Interviewer: How does a nanobody grip a helical surface where greasy leucines lie among charged and polar side chains? The target is a four helix bundle protein from Hymenobacter.

Target sequence: MHDYRELRVWQDAINLAVEVYQLTSLFPSSEKFNLVSQMNRAAVLVGSNIGEGAGRASNAEFTQFLHYASGSCTELITQIVIAERLGFASKEGAETVSARVQSVHRQIISLIQTLRKG

Starting nanobody: EVQLVESGGGLVQTGGSLRLSCTASGSVTFKYAAGWYRQVPGTQYELVAGIIWSGLLQYEDSVKGRFTISRDNAKNTLYLQMNSLKPEDTGMYYCAGTDLETGELSWGQGTQVTVSS

Structure prediction before any mutation:
Amino acid sequence: MHDYRELRVWQDAINLAVEVYQLTSLFPSSEKFNLVSQMNRAAVLVGSNIGEGAGRASNAEFTQFLHYASGSCTELITQIVIAERLGFASKEGAETVSARVQSVHRQIISLIQTLRKG
Amino acid sequence: EVQLVESGGGLVQTGGSLRLSCTASGSVTFKYAAGWYRQVPGTQYELVAGIIWSGLLQYEDSVKGRFTISRDNAKNTLYLQMNSLKPEDTGMYYCAGTDLETGELSWGQGTQVTVSS
């Protein structure tokens, strides 16, 4: 059993969450308990679900948590689009962070496929 | 106690340039989230330019291509290079850095930028 902290997808998810926290810290303070809170939660849940799933005994349990992580990725992408349309995030910044979410998302899907084969 | 000091504002003609500087001290750093905000008369404060630890940049649409944010972590200084200035850029400009004691942004006192036609 490999340590989940050595998984590239977990490492990338942690870095993504830190980046989201810093990006949302620049948003208007009026959003601290609204969009900022929601985006930060979604970003944290990506890595949290990967880590929790990796600690489970079976591939089926791991896969279930990877599906939760996948859902958090699509939620976060949606929230980034909202942030861009509200003018809180620039188009360039939103595209960059969305691409990083999409990269993590693809790694999650690839891992799910691997677990189903084995 | 003042932990953020802006400088470099002033009066400039349309098409001109200014470079704003902000020096942080105490518990405030530009190493993480940092940015420049402005208040245009009759409006709310808006992020003009931001930078985070990874180097990811944020610019308000109206300043893209004209303004450049940068930092010098060794000097604990944040910069805003403002080119091709327009009267619409007139306003009070504030720097913001991360306060390591609170984990939130701390703001300076501001520097006035006035662009005449």
């Amino acid at each position: 059993m490999h340590d989940y902290r050595e998984l590239r997808v977990w490492q990338d998810a942690i870095n993504l969450a830190v980046e989201v926290y810093q990006l949302t810290s620049l948003f208007p303070s009026s959003e601290k308990f609204n969009l900022v809170s929601q985006m930060n939660r979604a970003a944290v849940l990506v890595g949290s679900n990967i880590g929790e799933g990796a600690g489970r005994a079976s591939n089926a349990e791991f896969t279930q948590f990877l599906h939760y992580a996948s859902g958090s990725c699509t939620e976060l992408i949606t929230q980034i689009v909202i942030a861009e349309r509200l003018g809180f995030a620039s188009k360039e910044g939103a595209e960059t962070v969305s691409a990083r979410v999409q990269s993590v998302h693809r790694q999650i899907i690839s891992l799910i496929q691997t677990l189903r084969k084995g | 106690e003042v932990q953020l000091v802006e400088s470099g504002g002033g009066l400039v003609q349309t098409g001109g340039s200014l470079r704003l500087s902000c020096t942080a001290s105490g518990s405030v750093t530009f190493k993480y989230a940092a940015g420049w905000y402005r208040q245009v008369p009759g409006t709310q404060y808006e992020l003009v330019a931001g930078i985070i630890w990874s180097g990811l940049l944020q610019y308000e649409d109206s300043v893209k291509g004209r303004f450049t944010i940068s930092r010098d972590n060794a000097k604990n200084t944040l910069y805003l290079q403002m080119n091709s200035l327009k009267p619409e850029d007139t306003g009070m400009y504030y720097c913001a850095g991360t306060d390591l004691e609170t984990g939130e942004l701390s703001w300076g006192q501001g520097t006035q930028v006035t662009v005449s036609s």

Designer: It has to cover the leucines while giving the polar groups partners. Every structure and outcome here is computed, not measured. Numbering is sequential along each chain.

In the starting binder, framework L47 rests on target L26, whose backbone accepts a hydrogen bond from Y37. Binder A33, I52 and W53 gather around target Q22, and L56 covers target G93 and T96. Binder S54 and Q58 hydrogen-bond to target E19 and S90 respectively, and E104 forms a salt bridge with target K32.

Interviewer: Does the G50P/L57Y mutant outperform the starting design?

Designer: No, it is predicted to underperform badly. In CDR2, G50 grazes target L26 and L57 grazes target S90, but the mutant has no reliable bound structure. Proline may distort the backbone, though the swaps cannot be judged separately.

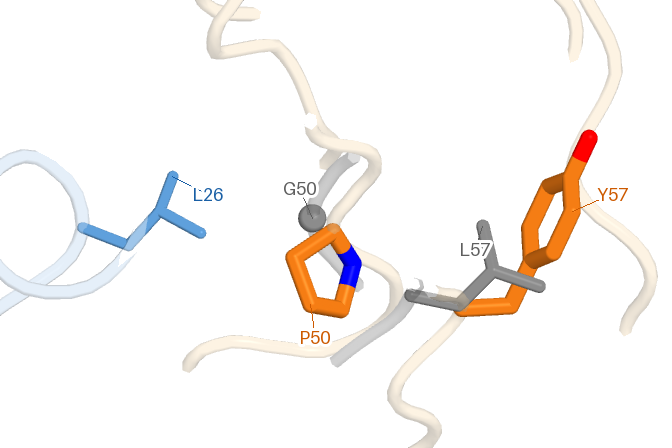
G50P/L57Y near target L26, with old side chains gray, new ones orange and target residues blue. The close-ups each come from a single predicted structure, whose polar contacts are dashed; a bond that most other predictions lack is treated as absent in the text.

Interviewer: Does Y59G/L105E gain or lose affinity?

Designer: It loses a great deal of predicted affinity. Y59 in CDR2 lightly touches target S90, and L105 in CDR3 brushes target S25 and L26. The mutant cannot be placed with confidence. A carboxylate beside a leucine could be costly, as could a glycine loosening the backbone.

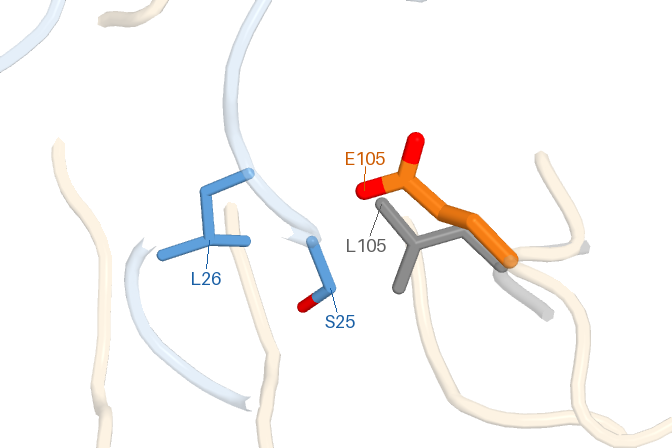
L105E laid onto the earlier design's pose, beside target S25 and L26.

Interviewer: How does predicted affinity change with L57Q?

Designer: It holds steady, so the starting design stays. Glutamine, like leucine, only skims target S90, suggesting that this side chain contributes little to the interface.

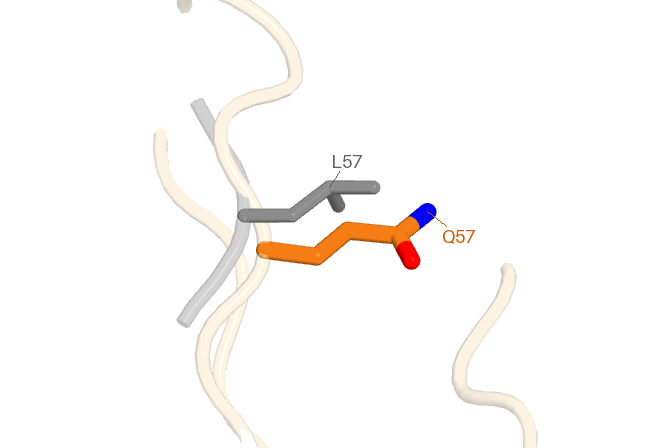
L57Q, with no target residue close enough to draw.

Interviewer: What does Y59S do to binding?

Designer: Nothing notable in the prediction, and it is not kept. Serine retains the faint contact with target S90. The aromatic ring seems dispensable, which casts suspicion on L105E in the earlier pair, although glycine need not behave like serine.

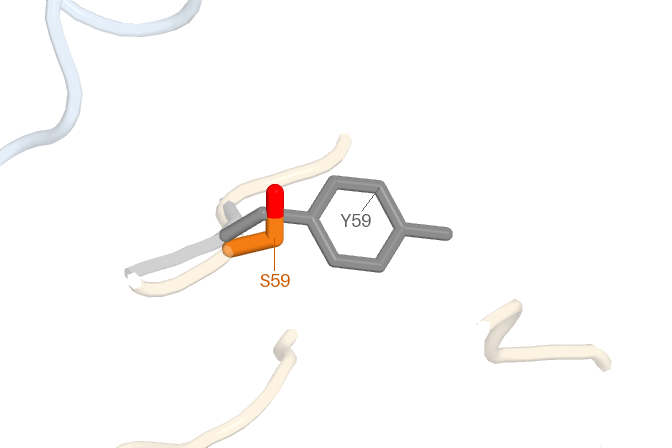
Y59S, with no target residue within drawing range.

Interviewer: Should I expect L105H to boost binding?

Designer: No, expect a steep decline. Leucine sits only lightly against target S25 and L26, yet histidine alone leaves no dependable complex. I infer that a polar ring is a poor neighbour for that target leucine.

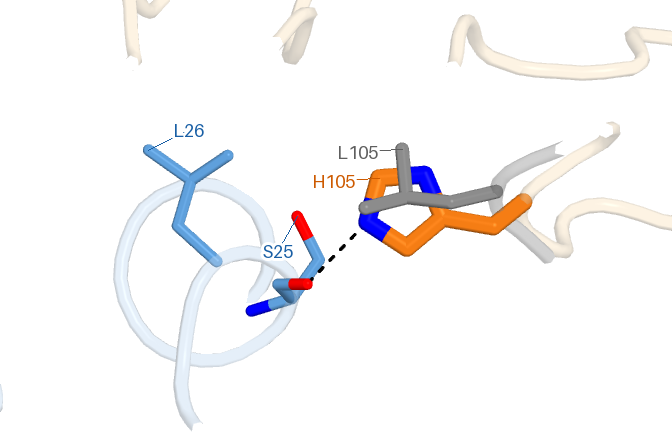
L105H beside target S25 and L26.

Interviewer: Does S54G outperform the running best?

Designer: No, it is predicted to fall far short. S54 in CDR2 hydrogen-bonds to target E19, and the glycine mutant finds no convincing position. Losing the hydroxyl probably deprives the carboxylate of a partner, and the loop may also become floppier.

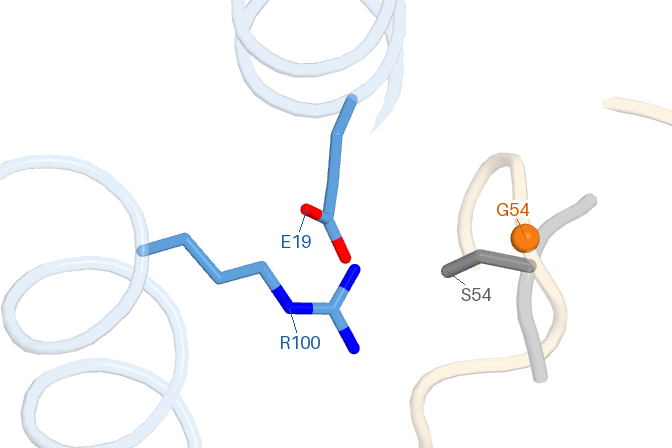
S54G laid onto the earlier design's pose, with target E19 and R100.

Interviewer: Is affinity gained or lost with Y32S/L105F?

Designer: It is lost, according to the prediction. Binder Y32 in CDR1 originally grazes target Q22, with L105 near target S25 and L26, but the mutant's placement is uncertain. Phenylalanine stays hydrophobic yet may be the wrong shape, though the serine could also be responsible.

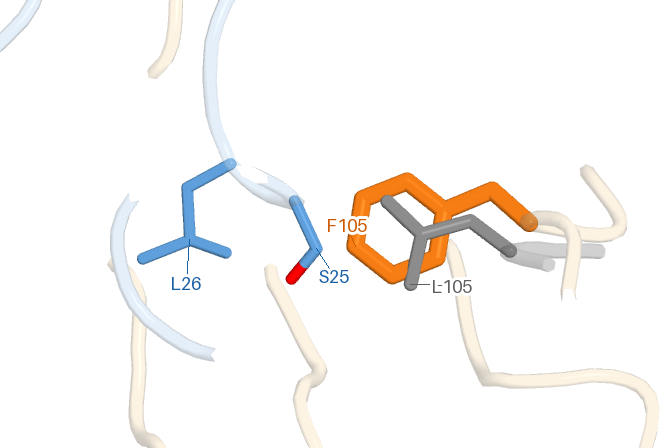
L105F next to target S25 and L26.

Interviewer: What happens to predicted affinity with Y32K/I52M?

Designer: It falls sharply. Binder Y32 is peripheral, whereas I52 in CDR2 nestles against target E19 and Q22. No trustworthy complex emerges. Flexible methionine may fill that space less well than branched isoleucine, but the added lysine clouds the attribution.

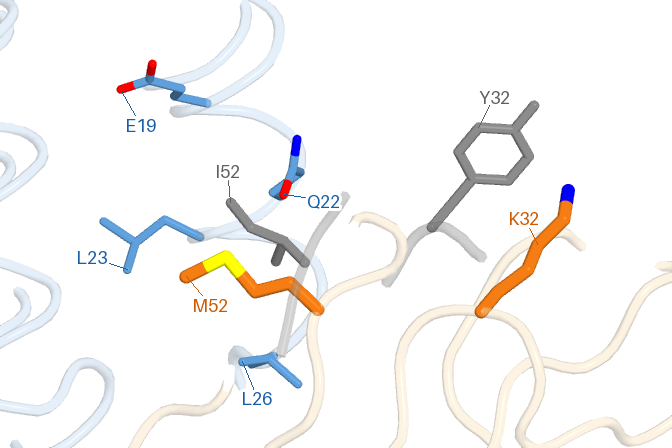
Y32K/I52M with target E19, Q22, L23 and L26.

Interviewer: What does Y32N/E104D do to binding?

Designer: It strengthens predicted binding, and this mutant becomes the running best. Binder N32 still just brushes target Q22, and D104 in CDR3 keeps the salt bridge to target K32. The new contacts belong to binder A33, which gains a backbone hydrogen bond to target Q22 and packing against L26. A smaller neighbour may let it settle closer, but neither swap can take the credit from this pair alone.

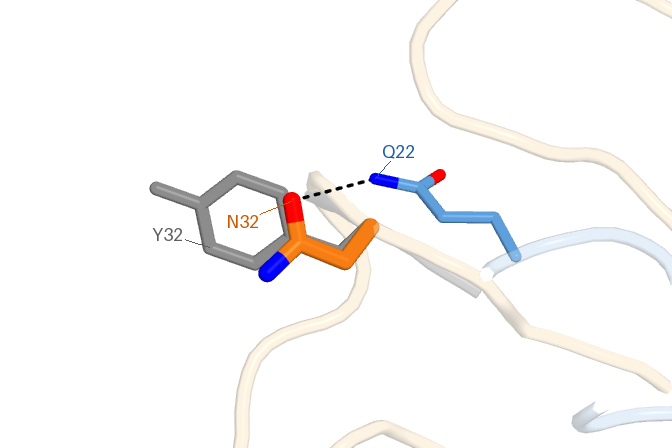
Y32N beside target Q22.

Interviewer: Should I expect a boost from I52L/W53R?

Designer: No, expect a large decline. I52 lies against target E19 and Q22, while its CDR2 neighbour W53 covers target V18 and Q22 and hydrogen-bonds to the latter through its backbone. With altered branching and an added charge, the binder no longer has a well-defined position. Either could contribute.

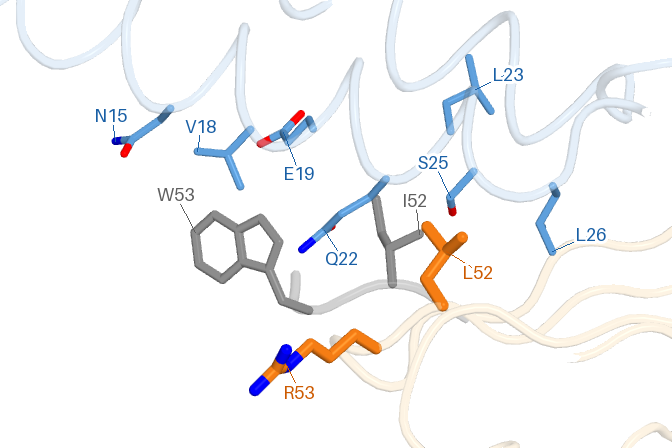
I52L/W53R among target residues including V18, E19 and Q22.

Interviewer: Does A33I outperform the running best?

Designer: No, it underperforms heavily in the prediction. A33 in CDR1 fits against target Q22 and L26, with its backbone bonded to Q22. Isoleucine yields no credible complex, probably because so close an approach leaves room for little more than a methyl group.

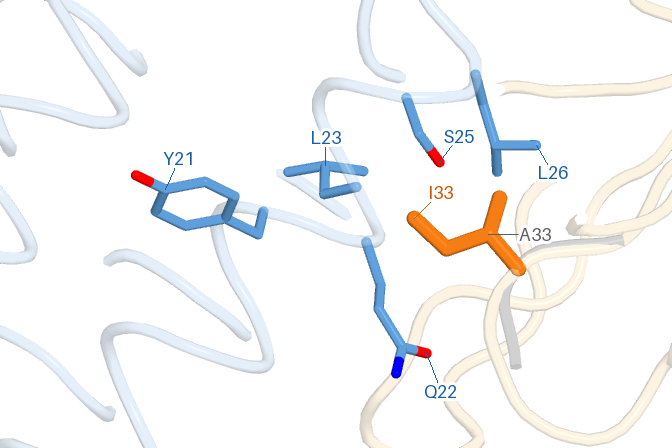
A33I laid onto the earlier design's pose, near target Q22, S25 and L26.

Interviewer: Does I52L alone gain or lose affinity?

Designer: It loses much of its predicted affinity. The packing against target E19 and Q22 gives way to an uncertain arrangement, so this swap could account for the I52L/W53R result by itself. Leucine and isoleucine are isomers, which suggests that shape matters here beyond greasiness.

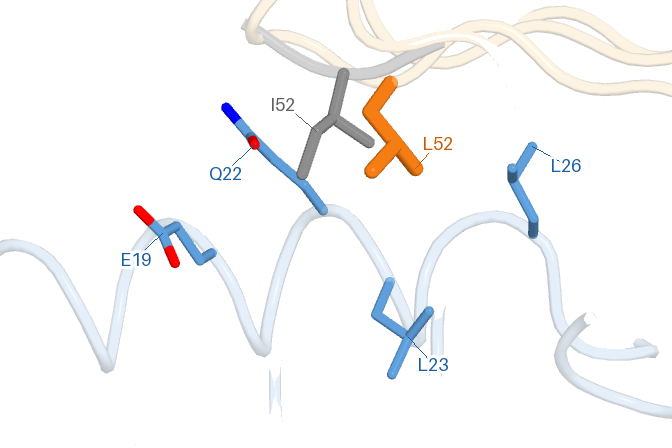
I52L with target E19, Q22, L23 and L26.

Interviewer: How does predicted affinity respond to Y59H?

Designer: It rises, and H59 joins N32 and D104 in the running best. Where tyrosine merely skims target S90, histidine makes backbone and side-chain hydrogen bonds with target E92. Binder W53 gains packing on target N15 and E19, and S54 on E19, while binder Q58 loses its packing on target L23 and A89. Histidine can donate a hydrogen bond to a carboxylate, and plausibly has a reach that suits E92 better than serine's or tyrosine's.

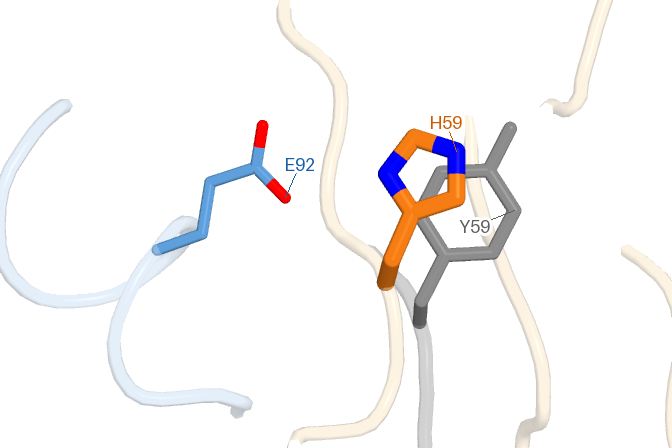
Y59H beside target E92.

Interviewer: What does I52H do to binding?

Designer: It greatly weakens predicted binding. Isoleucine's contact with target E19 and Q22 is replaced by no clear docking at all. Although those residues have polar tips, their stems are hydrocarbon, and a flat polar ring probably fits them poorly.

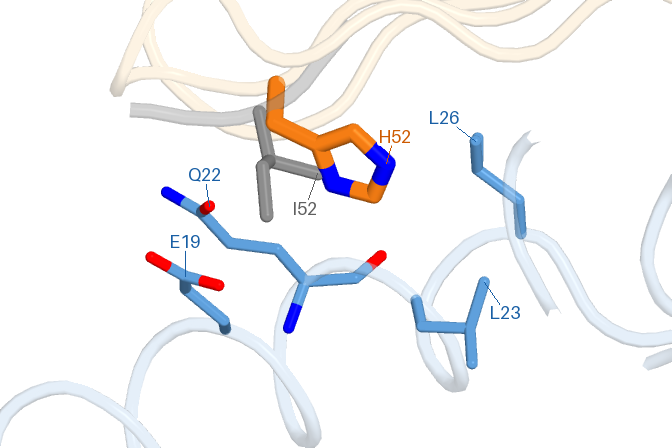
I52H with target E19, Q22, L23 and L26.

Interviewer: Is D104E likely to boost binding?

Designer: No, expect no change, so D104 stays. In the current running best, aspartate only just reaches target K32, and the longer glutamate restores the salt bridge. That bridge seems to add little, perhaps because water competes for both charges. This also hints that Y32N drives the earlier paired gain.

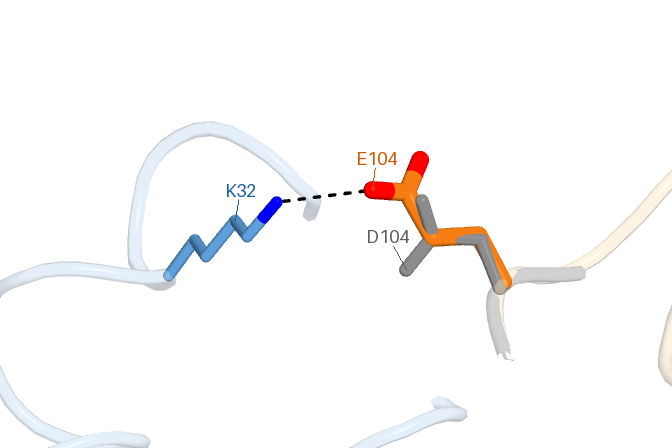
D104E beside target K32.

Interviewer: Does W53G outperform the running best?

Designer: Yes, it is predicted to, and G53 is carried forward. Tryptophan's packing on target N15, V18, E19 and Q22 disappears, while the backbone hydrogen bond to Q22 survives. Binder Q58 regains target L23, but binder N32 and A33 lose hydrogen bonds to target Q22, and S54 loses packing on target E19. These contacts do not explain the gain. Glycine may allow a more relaxed loop.

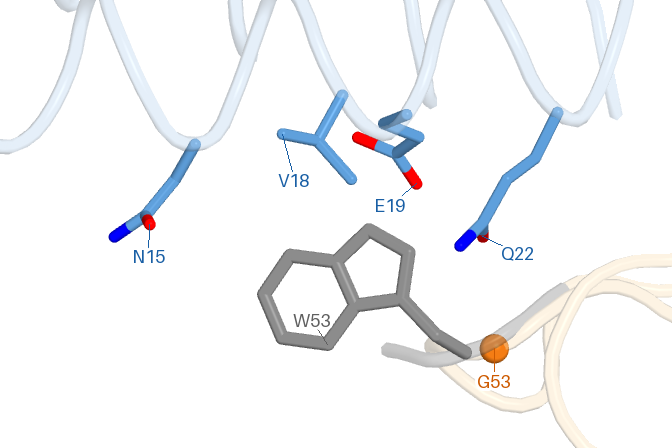
W53G with target N15, V18, E19 and Q22.

Interviewer: Does L56F gain or lose affinity?

Designer: It loses predicted affinity by a wide margin. Leucine in CDR2 covers target G93 and T96. Phenylalanine keeps both and adds target V97, but binder Q58 comes away from target L23. The larger ring may wedge the surfaces apart even as it touches more.

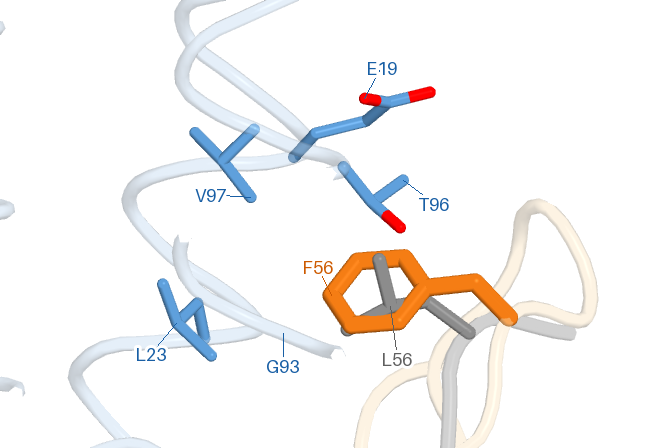
L56F among target residues including L23, G93, T96 and V97.

Interviewer: Describe the change in predicted affinity with G35R/I52P.

Designer: It falls steeply. G35 in CDR1 sits at the edge of target L26, I52 rests on target E19 and Q22, and the mutant has no secure placement. Arginine may crowd the interface and proline may deform CDR2, but their effects are entangled.

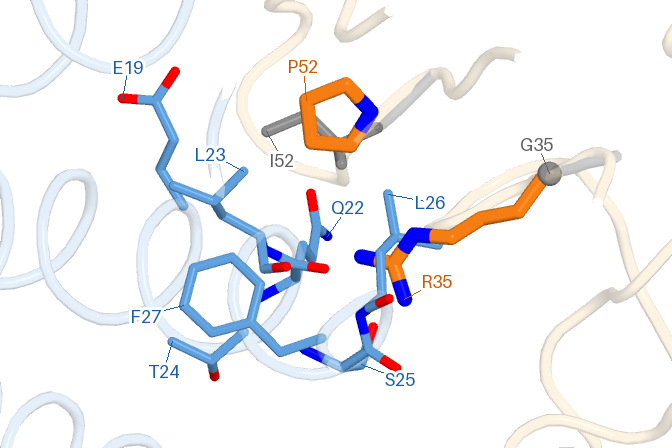
G35R/I52P laid onto the earlier design's pose, near target E19, Q22 and L26.

Interviewer: What does L57Q do to binding in the current running best?

Designer: Nothing notable is predicted, so L57 stays. Faint contacts with target S90 and G93 give way to one with E92, while binder Q58 trades packing on target L23 for S90. Again the position seems indifferent to this swap.

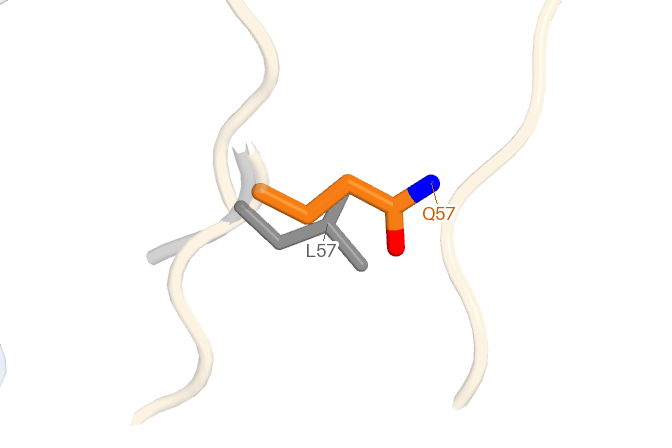
L57Q, with no target residue near enough to show.

Interviewer: Which design is best overall?

Designer: The one carrying Y32N/W53G/Y59H/E104D. It is predicted to bind far better than the start, with moderate confidence in the modelled interface.

Its sequence is: EVQLVESGGGLVQTGGSLRLSCTASGSVTFKNAAGWYRQVPGTQYELVAGIIGSGLLQHEDSVKGRFTISRDNAKNTLYLQMNSLKPEDTGMYYCAGTDLETGDLSWGQGTQVTVSS

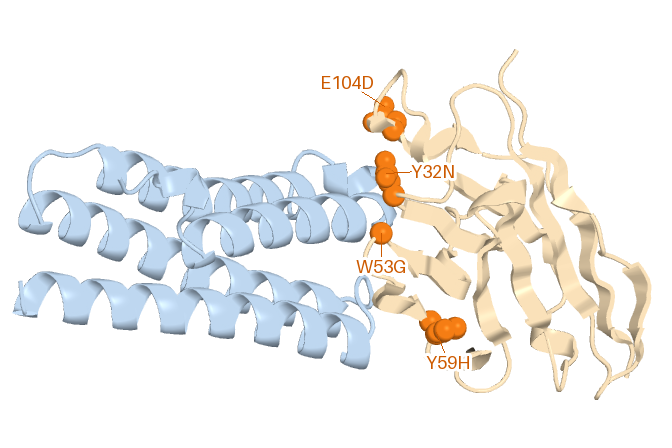
The whole final complex, with the target pale blue, the binder pale orange and side chains that differ from the start as orange spheres.

Interviewer: So what does this target want from a binder?

Designer: The predictions favor a close fit around target E19, Q22 and L26. Binder A33, L47 and L105 give L26 nonpolar company, while Y37 bonds to its backbone. The binder does best with isoleucine at 52 against target E19 and Q22, serine at 54 to hydrogen-bond to E19, and glycine at 53, whose backbone holds Q22. Alongside, they favor binder L56 over target G93 and T96, with Q58 spanning target L23 and S90, although Q58, Y37 and L47 are never varied.

Histidine at binder 59 and probably asparagine at 32 also help, though neither is a main contact in the final model. Either acid serves at 104, and leucine or glutamine at 57. The predictions disfavor extra bulk at 33 or 56, polar replacements at 105, loss of the hydroxyl at 54, and even a change of branching at 52.